Researcher: An arginine projects from a helix of our target, beside a patch of cysteines, prolines and isoleucines. The protein is the delta subunit of 2-oxoglutarate ferredoxin oxidoreductase from Acidobacteriota, or possibly one domain of it.

Its sequence is: MTGEDRKINEEALKRRKKPSKVHHRVHVYENLCKGCGICVAVCPTGTLQLVNNKYSVYGVVAKVDAEEYCIGCKTCEMRCPDFAIRIDEEETNE

The starting antibody Fv is: VH: QVQLQESGAEVMKPGASVKISCKATGYTYIYNASEWVKQRPGHGLEWIGEIYPPAGITYYNEKFKGKATFTADTSSNTAYMQLSSLTSEDSAVYYCARTDADDTYWGQGTTLTVSS VL: DIELTQSPATLSVTPGDSVSLSCRASQSIHYILHWYQQKSHESPRLLIKYADELESGIPSRFSGSGSGTDFTLSINSVETEDFGMYFCQQSLGLPLTFGGGTKLEIK

Predicted structure:
Amino acid sequence: MTGEDRKINEEALKRRKKPSKVHHRVHVYENLCKGCGICVAVCPTGTLQLVNNKYSVYGVVAKVDAEEYCIGCKTCEMRCPDFAIRIDEEETNE
Amino acid sequence: QVQLQESGAEVMKPGASVKISCKATGYTYIYNASEWVKQRPGHGLEWIGEIYPPAGITYYNEKFKGKATFTADTSSNTAYMQLSSLTSEDSAVYYCARTDADDTYWGQGTTLTVSS
Amino acid sequence: DIELTQSPATLSVTPGDSVSLSCRASQSIHYILHWYQQKSHESPRLLIKYADELESGIPSRFSGSGSGTDFTLSINSVETEDFGMYFCQQSLGLPLTFGGGTKLEIK
Repeated sequence: MTGEDRKINEEALKRRKKPSKVHHRVHVYENLCKGCGICVAVCPTGTLQLVNNKYSVYGVVAKVDAEEYCIGCKTCEMRCPDFAIRIDEEETNE
Repeated sequence: QVQLQESGAEVMKPGASVKISCKATGYTYIYNASEWVKQRPGHGLEWIGEIYPPAGITYYNEKFKGKATFTADTSSNTAYMQLSSLTSEDSAVYYCARTDADDTYWGQGTTLTVSS
Repeated sequence: DIELTQSPATLSVTPGDSVSLSCRASQSIHYILHWYQQKSHESPRLLIKYADELESGIPSRFSGSGSGTDFTLSINSVETEDFGMYFCQQSLGLPLTFGGGTKLEIK
């Protein structure tokens, strides 16, 4: 993981303002992810991080680090060039 | 201290192309998106699109697809926007911007005048 | 596209007055809304990020509030340097969009 990847991760952590009231499930399909870092950089709530993965083309992949912060905007899903991310909403009516 | 320096004002004829530059100084982090914004009286601020320089990945506002083309030179920390097939509707001030988690930085603006 | 509608279009005040500027989004943008000031012949300047976080170096007379679709920028005791244009901007969805602006002018 490069110094650039670490900086992306640090900036994402700073965006964690408030946990979401509505639960969202975030899925990263690591076998499709090529570690470009765009999803981590664009997530407004800092839900994702880049992590080492020696089977990746770049040696890194995106990973869900703080799912409770996800607001369900799907920006990461829509911006992923590899279609490696999907957001699902879960209801907790109990 | 981060500064974004845009290229100087341009006067162009219809049908020409122009390339506007945005050089970042005092900034070593190059993989934040470079954003491009158009401003005209009566039309407000319009987002043209963005480029992620290390990967070269671009996103364009649908209104500007085919009009604007983004490139970047990571070695000089400079982003570029080319505008093609210029018309009077392209006369505007063009801003570049970069946002990290702490701050947003704006260029000084590039005034483009397209006249016959 | 997420539309941002600002009101009023123009707000004429005397220095020392307190004012509120409105921004309404066409769909929920949660708190992912930012406020900019732009004076004549200058680049936009970030004032408030994420609805209510004051940017470093911005005077405390500026504050923001709201979430979902309705947002407010407040200026307590307007000073002469505050006159100019104010824009809201959302960064939740693509394309990024700006409001049409509110002109704050001297009465």

How should I read the results?

Modeller: Every structure and binding effect here is a prediction and may be mistaken. H: and L: mark the antibody's heavy and light chains, target residues have no prefix, and numbering is sequential along each chain. The arginine is R79. Each design is compared with the template, meaning the best design so far.

Researcher: Start with L:H30Y in CDR-L1, where the histidine rests against I71.

Modeller: It is a better predicted binder and becomes the template. The tyrosine keeps I71, reaches C73 and hydrogen-bonds to the backbone of G72. A larger ring probably covers this loop more fully, while its exposed backbone offers a polar partner.

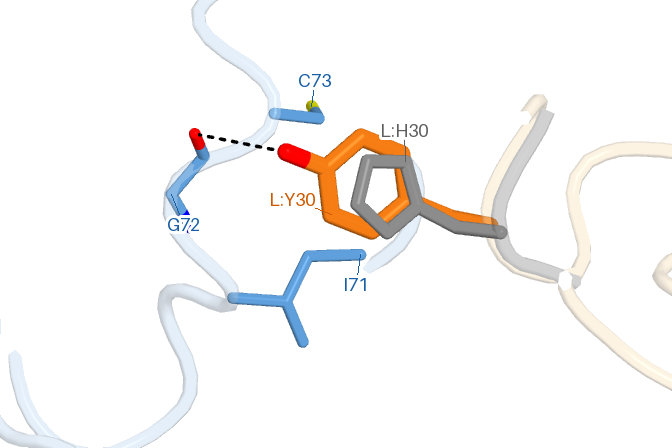
L:H30Y beside I71, G72 and C73, with the old binder laid onto the new pose, the old side chain gray, the new one orange and target residues blue. The close-ups each come from a single predicted structure, whose polar contacts are dashed; the text follows the consensus of the predictions, so the two can differ.

Researcher: What about H:A101G in CDR-H3? The alanine only grazes E11.

Modeller: The ranking is about the same, so the template stays. Glycine makes no lasting contact. Elsewhere, L:Y31 gains R15 and H:D102 approaches the like-charged E11, while contacts with I8 and P44 are lost. The methyl group seems to contribute little.

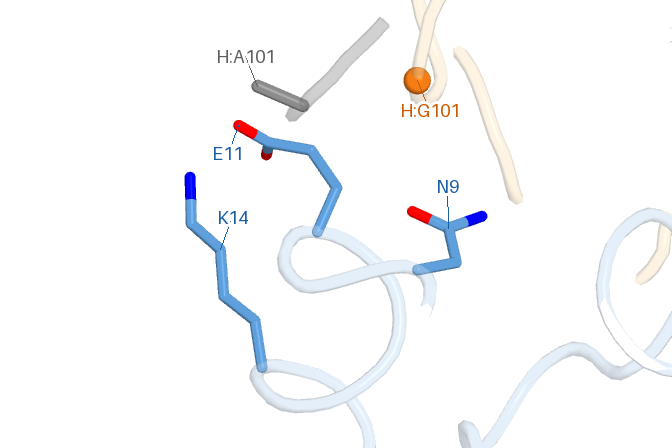
H:A101G with the target's N9, E11 and K14.

Researcher: In CDR-H2, H:Y52 lies against I38. What does H:Y52W do?

Modeller: It outperforms the template in silico and is carried forward. Tryptophan spans I38, A41 and V42, a nonpolar helix face that plausibly suits its broader ring. The contacts around R79 also shift: H:E50 gains a salt bridge and H:Y59 settles against it, while L:S91 and L:L92 lose their backbone hydrogen bonds to it.

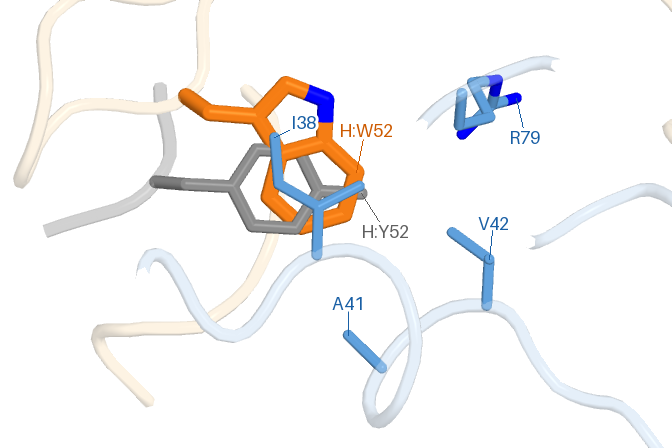
H:Y52W with the target's I38, A41, V42 and R79.

Researcher: And L:Y30W? That tyrosine touches I71 and C73 and bonds to the G72 backbone.

Modeller: Predicted binding is essentially unchanged, and tyrosine stays. Tryptophan covers I71, G72 and C73 and hydrogen-bonds to the backbone of I71 instead. Either large ring with a hydrogen-bond donor appears to serve.

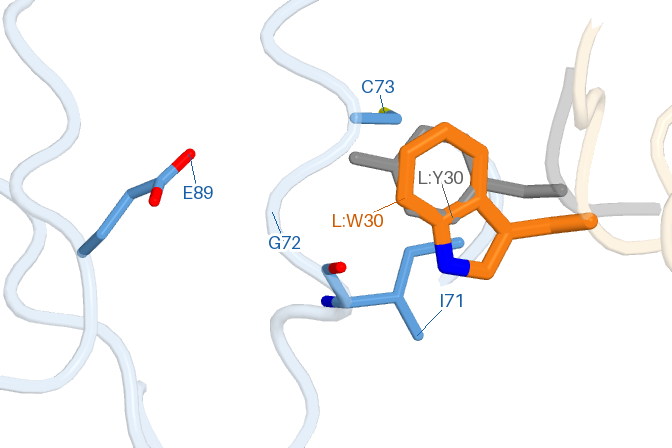
L:Y30W with the target's I71, G72, C73 and E89.

Researcher: Its neighbour L:Y31 sits against P44 and I71. How does L:Y31F fare?

Modeller: It ranks level with the template and is not kept. Phenylalanine holds both contacts and adds T45, while H:D100 picks up a salt bridge with K7. The ring seems to matter more here than the hydroxyl.

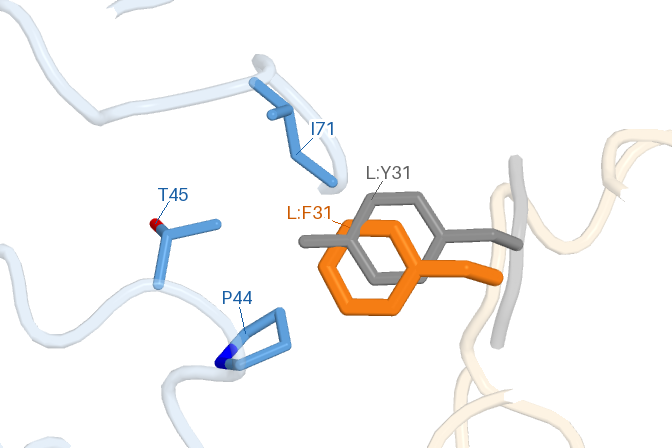
L:Y31F with the target's P44, T45 and I71.

Researcher: H:Y59 in CDR-H2 leans on R79 and hydrogen-bonds to its backbone. What happens with H:Y59L?

Modeller: That is expected to be a much weaker binder, so it is dropped. Leucine hardly reaches R79, and H:Y31 loses G37 and L50. Leucine has neither a flat face to lay along the arginine nor a hydroxyl for its backbone, and either loss could be responsible.

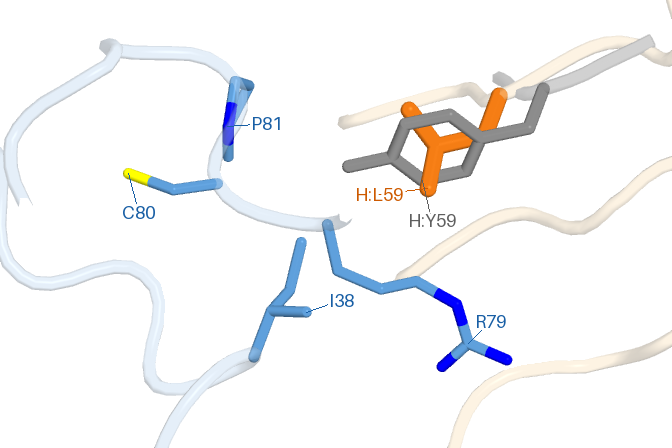
H:Y59L with the target's I38, R79, C80 and P81.

Researcher: Consider H:Y29D in CDR-H1, replacing a ring that contacts K7 and I8.

Modeller: It makes no real difference in silico, and the template stands. Aspartate gives up that packing and forms a salt bridge with K7. The two kinds of interaction may be worth about the same here.

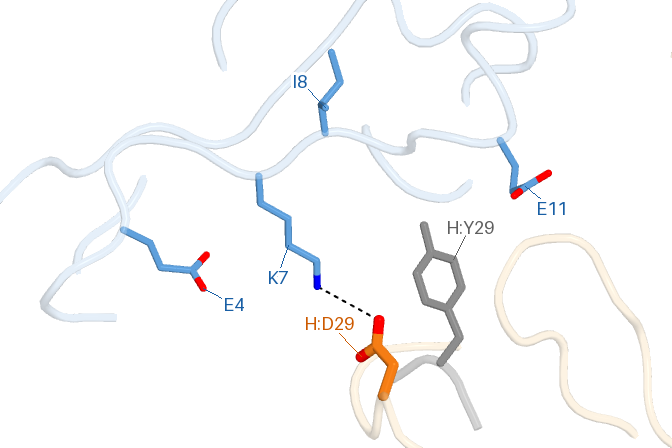
H:Y29D with the target's E4, K7, I8 and E11.

Researcher: What of H:Y31F/H:E50L? H:Y31 touches E4, D5, I8, G37 and L50 and hydrogen-bonds to D5, while H:E50 pairs with R79.

Modeller: The pair ranks far lower and is discarded. No reliable binding pose emerges, so there are no new contacts to describe. Both mutations remove a polar interaction, and this design alone cannot separate their effects.

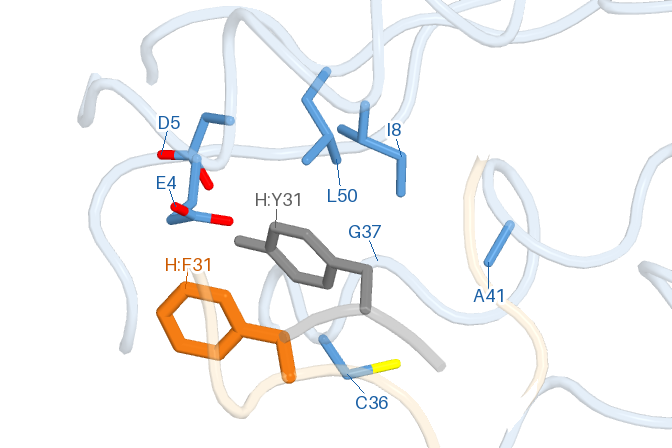
H:Y31F from this variant, laid onto the template's pose, with the target's E4, D5, I8, C36, G37, A41 and L50.

Researcher: Then take H:Y31F alone, starting from those same tyrosine contacts.

Modeller: It ranks about even with the template, which stays. Phenylalanine lies against C36 and G37 without the D5 hydrogen bond, so that bond looks dispensable. This points to H:E50L, alone or in combination, as the trouble in the pair. Leucine cannot balance the charge of R79.

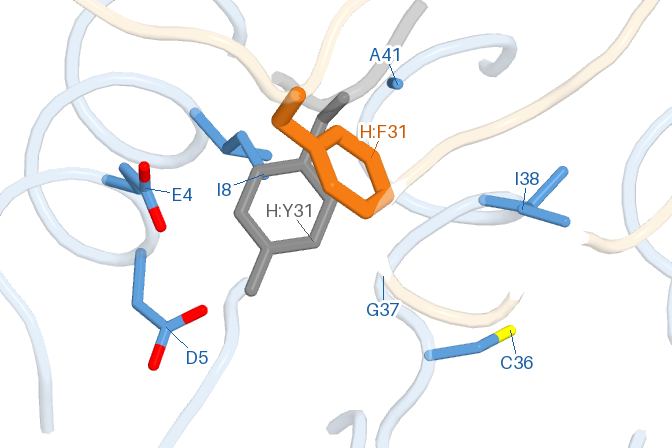
H:Y31F with the target's E4, D5, I8, C36, G37, I38 and A41.

Researcher: How about H:Y59N/L:Y50K? The first tyrosine holds R79 by its side chain and backbone, and the second, in CDR-L2, rests on P44.

Modeller: This is a far poorer predicted binder, with no trustworthy pose, and it is set aside. Losing the ring at H:Y59 would fit the leucine result, but lysine also removes an aromatic partner from the proline. Neither mutation can be singled out.

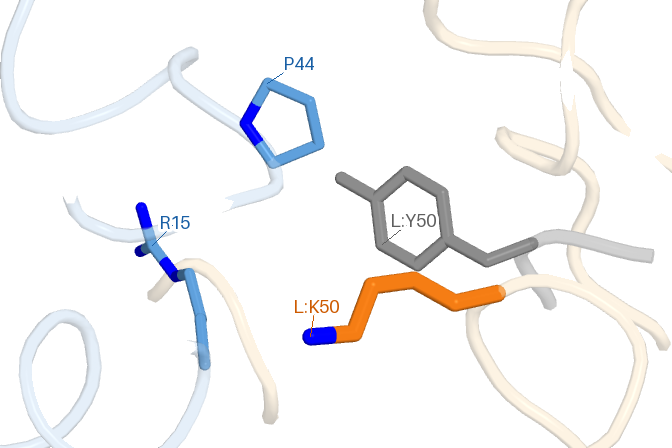
L:Y50K with the target's R15 and P44.

Researcher: In H:N32S/L:L92K, the CDR-H1 asparagine has no stable contact, while the CDR-L3 leucine touches C73 and bonds to T75 through its own backbone. What is the prediction?

Modeller: Together they are expected to help, and both enter the template. The serine stays clear of the target, and the lysine keeps the leucine's contacts, presumably using its long hydrocarbon stem against C73. L:Y31 gains a hydrogen bond to the P44 backbone. These contacts do not clearly explain the gain, and neither mutation can take sole credit.

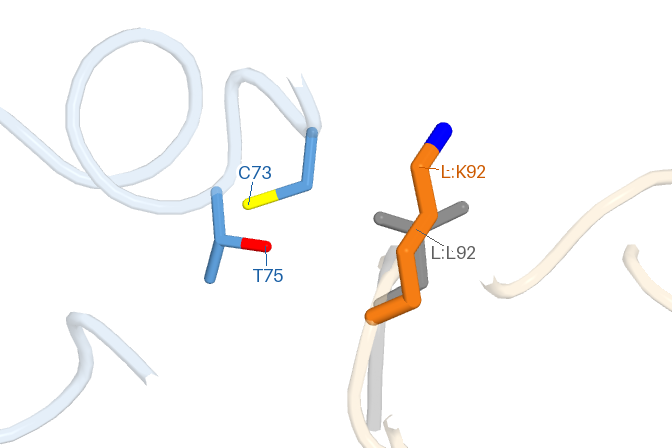
L:L92K with the target's C73 and T75.

Researcher: H:A55 in CDR-H2 just brushes the target's Y58. What does H:A55V bring?

Modeller: The ranking holds steady, and alanine stays. Valine fits against both C36 and Y58, but added contact does not always bring a predicted gain.

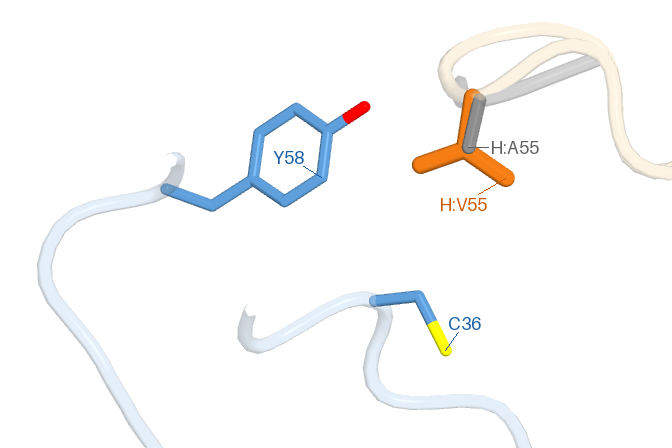
H:A55V with the target's C36 and Y58.

Researcher: And H:I30T/H:E50Y? The CDR-H1 isoleucine contacts E4, and the glutamate forms the salt bridge with R79.

Modeller: It underperforms by a wide margin in silico and is not kept. The complex cannot be placed with confidence. Both designs that replace H:E50 fare this way, which suggests R79 needs an acidic partner, although a contribution from H:I30T cannot be excluded.

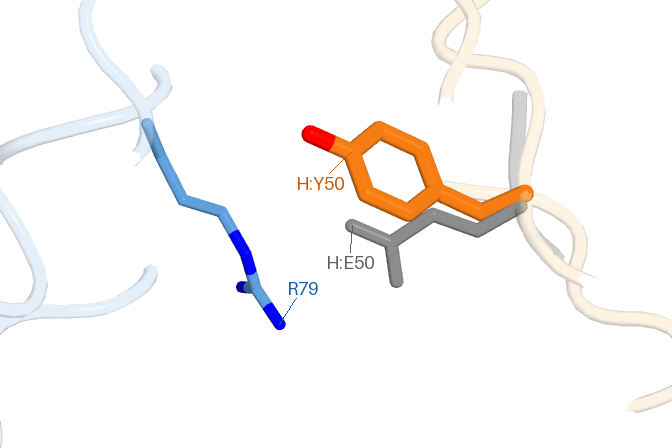
H:E50Y from this variant, laid onto the template's pose, with the target's R79.

Researcher: H:W52 covers I38, A41 and V42. What does H:W52Y do in the present template?

Modeller: It is expected to hurt, so tryptophan remains. Tyrosine reaches only I38, and H:E50 loses its salt bridge as L:S91 regains a backbone hydrogen bond to R79. This mirrors the earlier swap, suggesting that tryptophan both covers the helix and favors the pairing of H:E50 with R79.

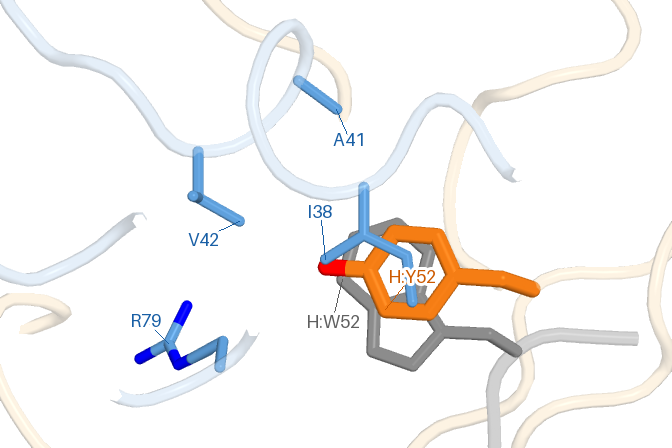
H:W52Y with the target's I38, A41, V42 and R79.

Researcher: H:Y27 in CDR-H1 hydrogen-bonds to E4. How does H:Y27W compare?

Modeller: The two rank alike, and the template is unchanged. Tryptophan makes no persistent contact with the target, so the E4 bond probably adds little.

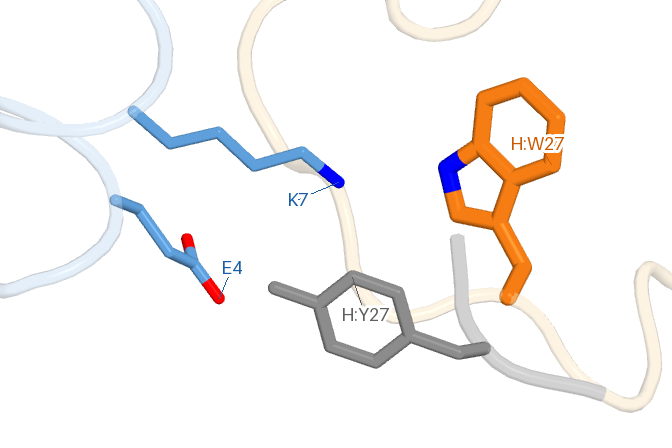
H:Y27W with the target's E4 and K7.

Researcher: What about H:A55V/L:Y31F? The alanine skims Y58, and the tyrosine touches P44 and I71 and now bonds to the P44 backbone.

Modeller: The combination is neutral in silico, as each mutation was separately, and is not adopted. Valine meets C36 and Y58, phenylalanine meets P44, T45 and I71, and H:Y31 loses C36. The P44 hydrogen bond disappears without evident cost, so it is a doubtful explanation for the gain from H:N32S/L:L92K.

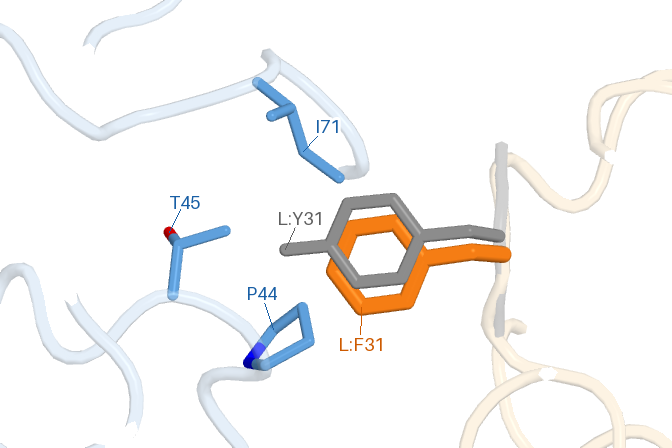
L:Y31F with the target's P44, T45 and I71.

Researcher: Which design is best overall?

Modeller: The one carrying H:N32S/H:Y52W/L:H30Y/L:L92K. It is expected to be a much stronger binder than the starting antibody, and its interface is predicted with confidence.

Its sequence is: VH: QVQLQESGAEVMKPGASVKISCKATGYTYIYSASEWVKQRPGHGLEWIGEIWPPAGITYYNEKFKGKATFTADTSSNTAYMQLSSLTSEDSAVYYCARTDADDTYWGQGTTLTVSS VL: DIELTQSPATLSVTPGDSVSLSCRASQSIYYILHWYQQKSHESPRLLIKYADELESGIPSRFSGSGSGTDFTLSINSVETEDFGMYFCQQSKGLPLTFGGGTKLEIK

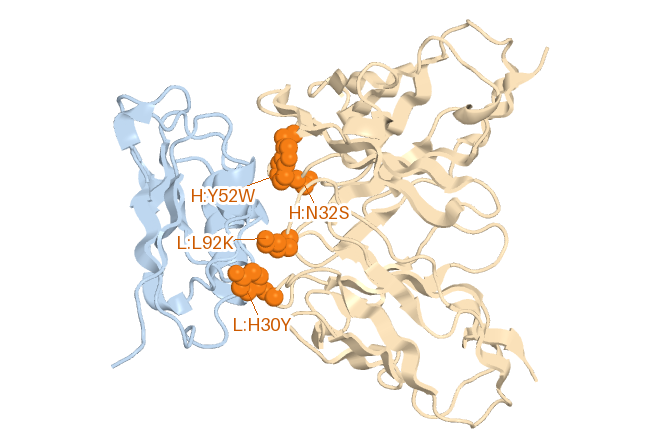
The whole final complex, with the target pale blue, the binder pale orange and side chains that differ from the start as orange spheres.

Researcher: So what does this target want from a binder?

Modeller: The predictions favor surrounding R79 with a glutamate at H:50 for its charge and a tyrosine at H:59 for its side chain and backbone. The evidence for tyrosine is direct, while that for glutamate comes from paired mutations. They also favor tryptophan at H:52 over I38, A41 and V42, and tyrosine or tryptophan at L:30 along the loop from I71 to C73. Serine at H:32 and lysine at L:92 are favored as a pair, for unclear reasons.

Tyrosine and phenylalanine serve about equally at H:31 and L:31, and the substitutions at H:27, H:29, H:55 and H:101 leave predicted binding about where it was. The predictions argue against shrinking the ring at H:52, replacing the tyrosine at H:59 with a smaller nonaromatic residue, or removing the negative charge that faces R79.